A tryptophan, lying on a strand among valines, threonines and phenylalanines, is the landmark of this site on the C2 domain of human Tandem C2 domains nuclear protein. The binder is an antibody Fv.

Target: DFGRLNVKLFYNSSVEQIWITVLQCRDLSWPSSYGDTPTVSIKGILTLPKPVHFKSSAKEGSNAIEFMETFVFAIKLQNLQTVRLVFKIQTQTPRKKTIGECSMSLRTLSTQEMDYSLDI

Starting binder: VH: QVQLVQSGAEVKKPGASVKVSCKAFGYDLEQNYSHWVRQAPGQGLEWVGWIFLENGKTNYAQKFQGRVTMTRDTSISTAYMELSRLRSDDTAVYYCARNPQGRQDLKIWGQGTMVTVSS VL: DIQMTQSPSSVSASVGDRVTIACRASESAGLQRNWYQQRPGKAPQLLIYAISNLQSGVPSRFSGSGSGTDFTLTINSLQPEDFATYYCQQWYGPLSTFGGGTKLEIK

The two are predicted to dock like this:
Amino acid sequence: DFGRLNVKLFYNSSVEQIWITVLQCRDLSWPSSYGDTPTVSIKGILTLPKPVHFKSSAKEGSNAIEFMETFVFAIKLQNLQTVRLVFKIQTQTPRKKTIGECSMSLRTLSTQEMDYSLDI
Amino acid sequence: QVQLVQSGAEVKKPGASVKVSCKAFGYDLEQNYSHWVRQAPGQGLEWVGWIFLENGKTNYAQKFQGRVTMTRDTSISTAYMELSRLRSDDTAVYYCARNPQGRQDLKIWGQGTMVTVSS
Amino acid sequence: DIQMTQSPSSVSASVGDRVTIACRASESAGLQRNWYQQRPGKAPQLLIYAISNLQSGVPSRFSGSGSGTDFTLTINSLQPEDFATYYCQQWYGPLSTFGGGTKLEIK
């Protein structure tokens, strides 16, 4: 149990876009062996046949990290309802390393704005 | 470098329409929004709306619903904003601006187009 | 539409001062929040995106913070080139709104 990733999603059907907001990481438990606090980013992947990738800015690590970054892609809803949204929590300093992962199915993706808390 | 170049200044009478163009140089227009933001003399920034250049879909601020139409011609990398039934309080500099693909911040701005509405 | 209250509307400060500009959105909600600088006679330029990320080329004396409905821009050690008007911006769904602006004047 490393922590939680909060995200906000909605599918804007009037303009055929998925809106993905990476809100924050919370309740993070850093190993005591970390000397300097690493910088951390969130890598996102929509698992379409040709995957769509996105990446947040890097932030200094802490027990709560606020990103508040929105990503928007024009993808038809039917194409999203068969795939997953995968998030990887990655250090960027001192080395790039995936330190956690979470994902969710988009089968029931809402056309209303919804918040999600995903266990890392 | 990506640049946005807007059409020249316009002087219009009340009740007329104006169409401002915004041509992009240096990248593919089809994957971004074209935003329009206006600024009356001595006043702040006012978001007018956007057009998503790939599919032509639009969203406008409520204040401009029914008077603004945004279009694009992807073959010449150009977005347009047309404002109808002009009033004197539509006098402003009109900016186009673009967000980077996938982001929601207005990184790239045109030079602005002064539209003056007077009798 | 979302209402944005930006304060102060103007501020006069000396070189070296620390200046803080605040914005409050009428609705809370995990929306992207940005800051722009506009020099006289020029188009606005992106300064900070997503609350606290400095745009490339922006000096480190600028910083942003915020949570909930409130967010701030801070300029540490004010420089003469910082004379400008500053605007906050927030997205709410597909719509965007700017704050009313803060004119920063150097004594």

Numbering runs sequentially along each chain, not by an antibody scheme. Binder residues are marked heavy or light, and all others belong to the target. Every structure and outcome here is computed, not measured.

At the start, the tryptophan, W19, lies against light W91 and heavy Q104. Heavy CDR2 covers V15 and A74, while light CDR2 hydrogen-bonds to S57 and K59.

## Heavy 57 and light 94

Heavy K57 rests on V15, and light P94 grazes N12 and W19. What does heavy K57->I + light P94->L do?

Prediction: Binding is stronger, and this mutant becomes the current lead. Heavy I57 meets V15 and E16, and light L94 meets V15 and W19. The binder repositions, losing contact between light W91 and W19 and between light I51 and M68. Better nonpolar cover for V15 may explain the gain, though this pairing cannot assign it to either change.

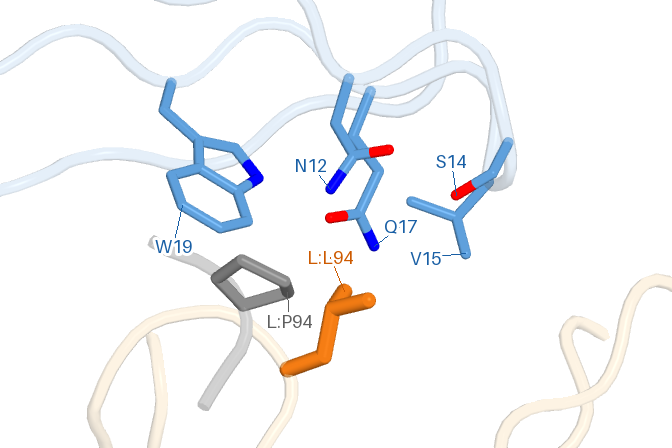
Light P94->L near V15 and W19, with the old side chain gray, the new one orange and target residues blue. Here and below, any dashes link polar atoms that lie close in one sampled model; the text counts only contacts that most of the models share.

## Heavy 104 and light 93

Heavy Q104 now lies against V72, while light G93 skims W19. How does heavy Q104->M + light G93->S compare?

Prediction: It comes out behind and is dropped. Methionine spans W19, T70 and V72, and serine brushes F10 and W19. E69 trades a hydrogen bond with light N53 for a salt bridge with heavy R103. These contacts do not readily explain the loss.

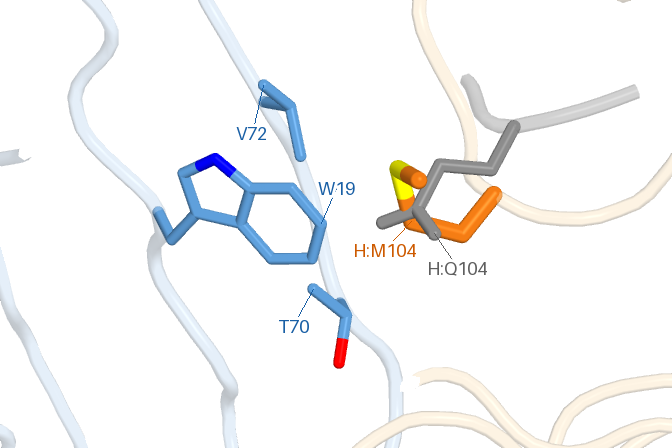
Heavy Q104->M beside W19, T70 and V72.

## Light 96

Light S96, in CDR3, has no consistent contact with the target. Does light S96->A matter?

Prediction: Binding is improved, and alanine joins the current lead. It makes no regular contact either, and light N53 loses its bond to E69. The benefit may be indirect, perhaps through how the loop settles.

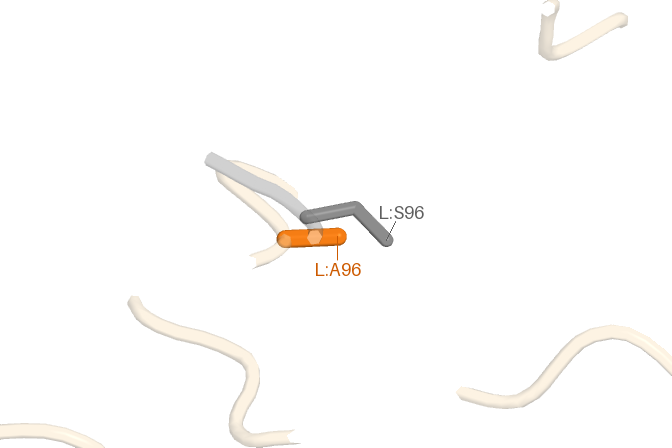
Light S96->A, with no target residue near enough to draw.

## Heavy 101

Heavy Q101 lies along F73 and A74 and hydrogen-bonds to the A74 backbone. What follows from heavy Q101->V?

Prediction: Binding is weaker, so glutamine stays. Valine keeps the F73 contact, but its side chain cannot hydrogen-bond. The binder moves, making some new contacts while heavy Y33, W50 and F52 lose their holds on target Q17, V15 and A74. The glutamine amide probably helps anchor this side of the interface.

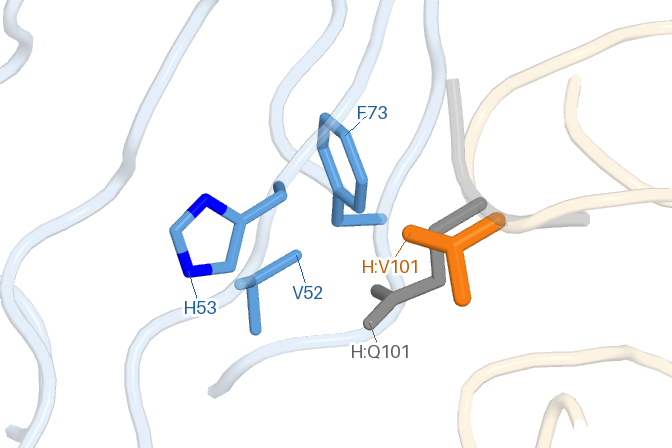
Heavy Q101->V near V52, H53 and F73, with the old binder laid onto the new pose.

## Heavy 50, light 53 and light 94

Heavy W50 covers V15 and Q17, light N53 hydrogen-bonds to S57, and light L94 now touches V72. What about heavy W50->I + light N53->L + light L94->M?

Prediction: This mutant is far less likely to bind and is set aside. It cannot be placed reliably on the target. Removing a broad aromatic surface or a hydrogen-bonding amide could each hurt, but no single change can be blamed.

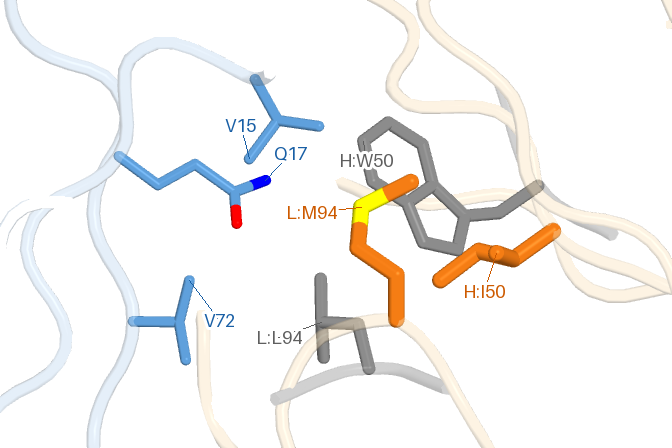
Light L94->M + heavy W50->I near V15, Q17 and V72.

## Heavy 101 and 102

Heavy Q101 holds F73 and A74, and heavy G102 hydrogen-bonds backbone to backbone with V72. How does heavy Q101->N + heavy G102->P fare?

Prediction: The loss is large, the bound arrangement is uncertain, and neither change is kept. Proline restricts the backbone and lacks an amide hydrogen, while asparagine has less reach than glutamine. Either could upset the pairing with the target strand.

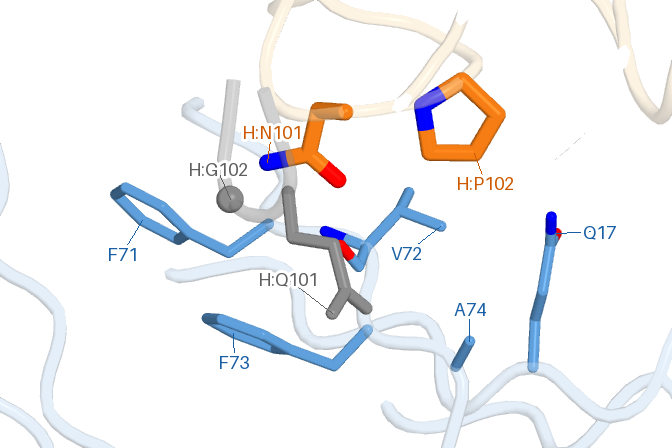
Heavy Q101->N + heavy G102->P near V72, F73 and A74, with the mutant laid onto the earlier pose.

## A charge at light 31

Light L31, in CDR1, leans on T21. What is the effect of light L31->K?

Prediction: Binding is essentially unchanged, and leucine remains. Lysine only grazes M68, which suggests that the T21 contact contributes little.

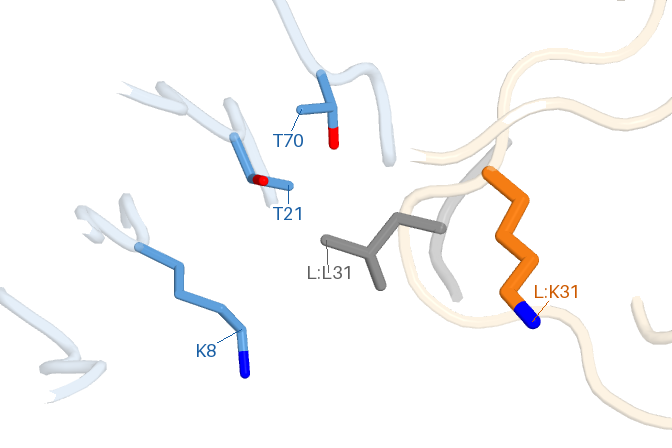
Light L31->K near K8, T21 and T70.

## An aromatic at heavy 104

Heavy Q104 sits against T70 and V72 in the current lead. What happens with heavy Q104->Y?

Prediction: Binding is much weaker, and the mutant is discarded. Tyrosine keeps V72 and reaches W19 but gives up T70. Its rigid ring may be too bulky here, even with a tryptophan to lie against.

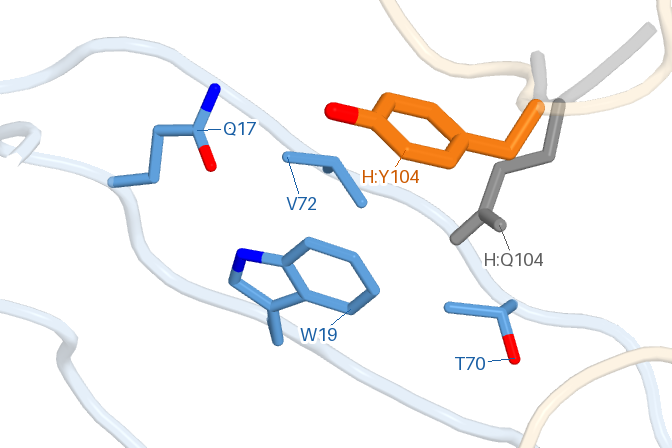
Heavy Q104->Y among Q17, W19, T70 and V72.

## A charge at light 93

Light G93 has only glancing contact with W19. Where does light G93->E come out?

Prediction: It comes out ahead and becomes the current lead. The glutamate finds no lasting partner, but heavy N59 now meets V15, and light L31 meets K8 and W19. Replacing flexible glycine may steady the loop, so the gain need not come from the charge.

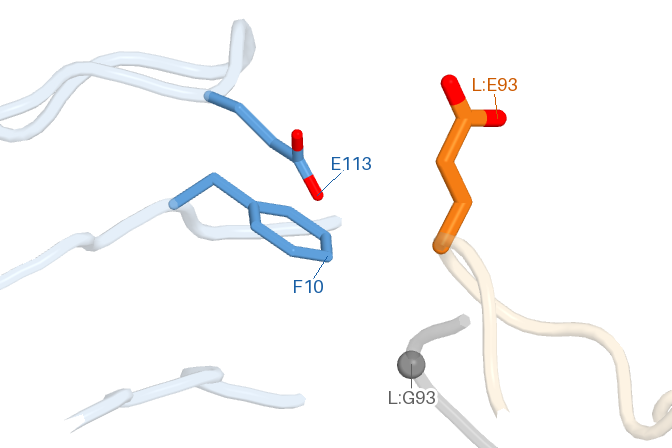
Light G93->E near F10 and E113, with the old binder laid onto the new pose.

## Heavy 57

Heavy I57 lies over V15 and E16. What does heavy I57->K, a return to the starting residue, do?

Prediction: Binding is reduced, so isoleucine is retained. Lysine touches the same residues, but nearby contacts rearrange: heavy N55 gains a bond to the V15 backbone, while heavy Q101 loses its bond to A74 and heavy N59 leaves V15. Tested alone, this position appears to prefer a branched, nonpolar side chain beside the target's valine.

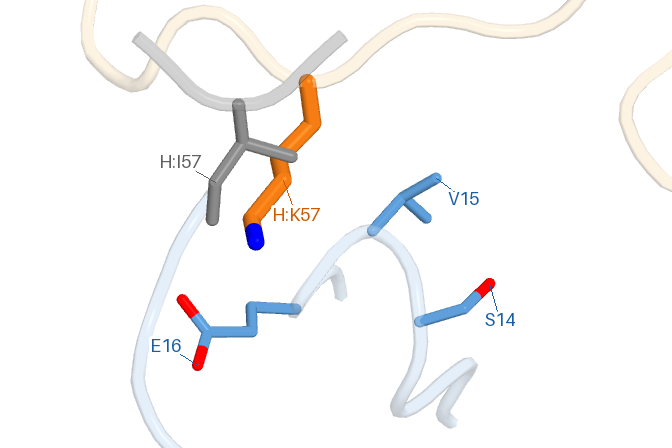
Heavy I57->K beside S14, V15 and E16.

## Proline at heavy 104

Heavy Q104 now contacts just V72. How does heavy Q104->P compare?

Prediction: The two are about level, and glutamine stays in the current lead. Proline touches T70 and V72, heavy R103 meets F71, and the light Q32 backbone bonds to T70. A compact ring seems to fit where tyrosine does not, though the added contacts bring no clear gain.

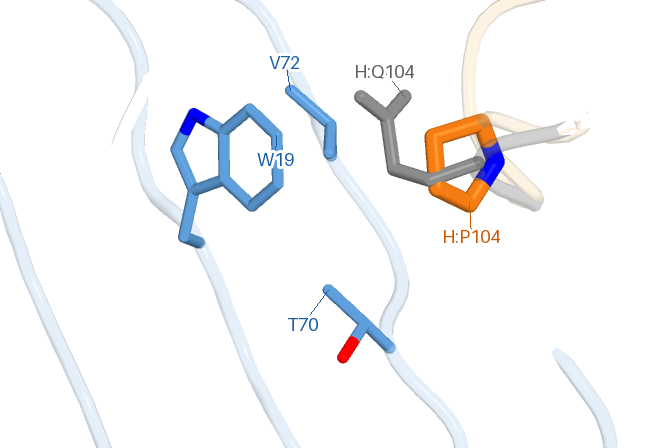
Heavy Q104->P near W19, T70 and V72.

## An isomer at light 31

Light L31 is in contact with K8, W19 and T70. Does light L31->I make a difference?

Prediction: Binding is much the same, and the change is not adopted. Isoleucine keeps W19 and T70 but not K8. Together with the lysine result, this suggests a tolerant position.

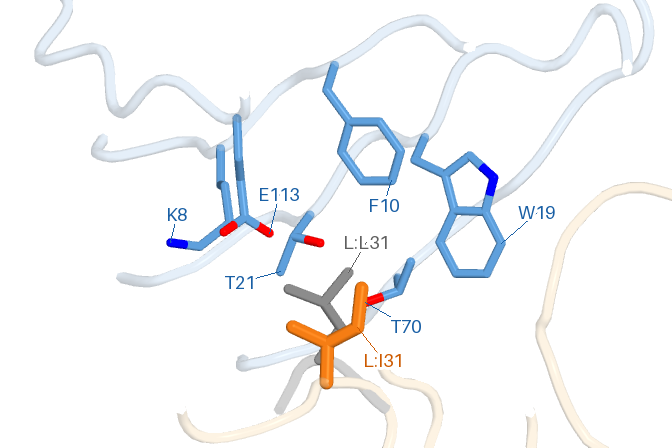
Light L31->I near K8, W19 and T70.

## Heavy 104, light 93 and light 94

Heavy Q104 touches V72, light E93 has no regular partner, and light L94 spans N12, V15 and W19. What comes of heavy Q104->P + light E93->S + light L94->P?

Prediction: The result is a gain, and all three changes enter the current lead. Light S93 nestles against F10 and W19 and hydrogen-bonds to N12 and W19. Light P94 keeps V15, and heavy P104 covers T70 and V72.

A small hydroxyl suits the asparagine amide and tryptophan ring NH. Serine only brushed this patch in the earlier mutant with light L94 and heavy M104, so the neighbouring proline may help position it. The gain, however, belongs to the combination.

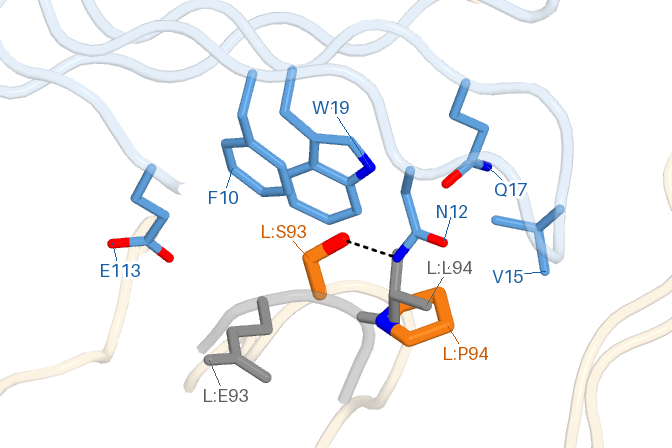
Light L94->P + light E93->S near F10, N12, V15 and W19.

## Heavy 102

Heavy G102 pairs its backbone with that of V72. What does heavy G102->L bring?

Prediction: Binding is sharply reduced, and glycine stays. Leucine preserves the backbone bond and touches F73, but the binder moves. Heavy Q101 loses F73 and its bond to A74, and heavy I57 loses V15. The added side chain probably crowds the adjacent glutamine out of place.

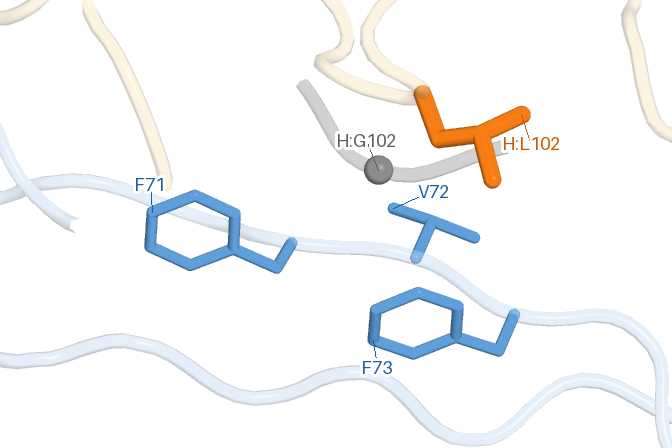
Heavy G102->L beside F71, V72 and F73.

## Heavy 58

Heavy T58 is just within reach of V15. How does heavy T58->I fare?

Prediction: There is no clear gain or loss, so threonine remains. Isoleucine's contact with V15 is equally faint, so its nonpolar surface probably has little to cover.

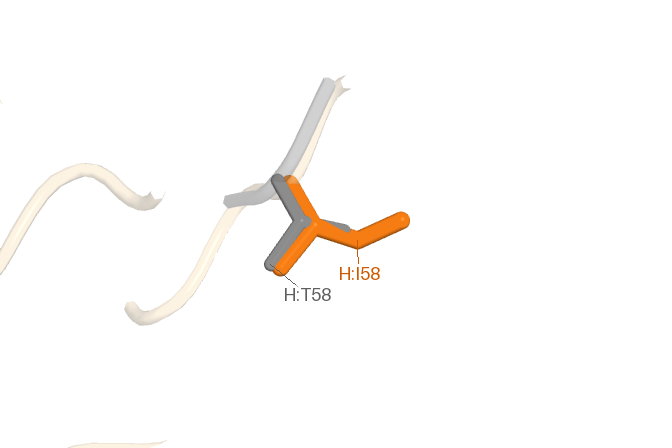
Heavy T58->I, with no target residue close enough to show.

## Heavy 29 and light 32

Heavy L29 makes no persistent target contact, while light Q32 rests on T70 and hydrogen-bonds to its backbone. What is the effect of heavy L29->F + light Q32->A?

Prediction: The mutant falls far behind and is dropped. Phenylalanine does not engage the target, and alanine only skims W19 and T70. Light A50 also leaves E69, and light S52 loses its bond to K59. The missing glutamine bond is a plausible cause, though phenylalanine could also disturb heavy CDR1.

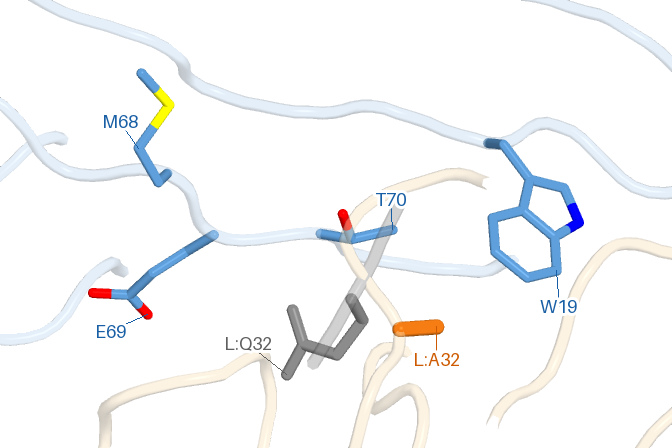
Light Q32->A near W19, M68, E69 and T70.

## What does this target want from a binder?

The best design overall is: VH: QVQLVQSGAEVKKPGASVKVSCKAFGYDLEQNYSHWVRQAPGQGLEWVGWIFLENGITNYAQKFQGRVTMTRDTSISTAYMELSRLRSDDTAVYYCARNPQGRPDLKIWGQGTMVTVSS VL: DIQMTQSPSSVSASVGDRVTIACRASESAGLQRNWYQQRPGKAPQLLIYAISNLQSGVPSRFSGSGSGTDFTLTINSLQPEDFATYYCQQWYSPLATFGGGTKLEIK

It differs from the start by heavy K57->I + heavy Q104->P + light G93->S + light S96->A. Its predicted binding is far stronger, and its interface is modelled with confidence.

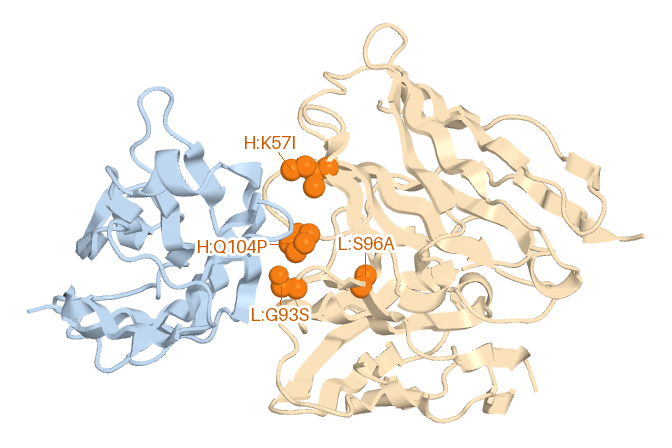
The final complex, with the target pale blue, the binder pale orange and side chains that differ from the start as orange spheres.

Along the target strand from T70 to A74, the predictions favor backbone recognition: glycine at heavy 102 pairing with V72, and glutamines at heavy 101 and probably light 32 bonding to A74 and T70. Heavy 104 accepts proline or glutamine.

Around V15, they favor nonpolar cover from heavy I57, alongside heavy W50. At W19 and N12, the preferred combination has a small hydroxyl at light 93 next to proline at light 94, with alanine at light 96 away from the target. Polar side chains complete the modelled interface, heavy Y33 bonding to Q17 and light CDR2 to S57 and K59. Light 31 and heavy 58 tolerate the changes tried.

The predictions disfavor an aromatic such as tyrosine at heavy 104, bulk at heavy 102, lysine at heavy 57, and removal of the amides that hold the target's backbone. A new contact is not enough for a predicted gain, especially when it displaces those bonds.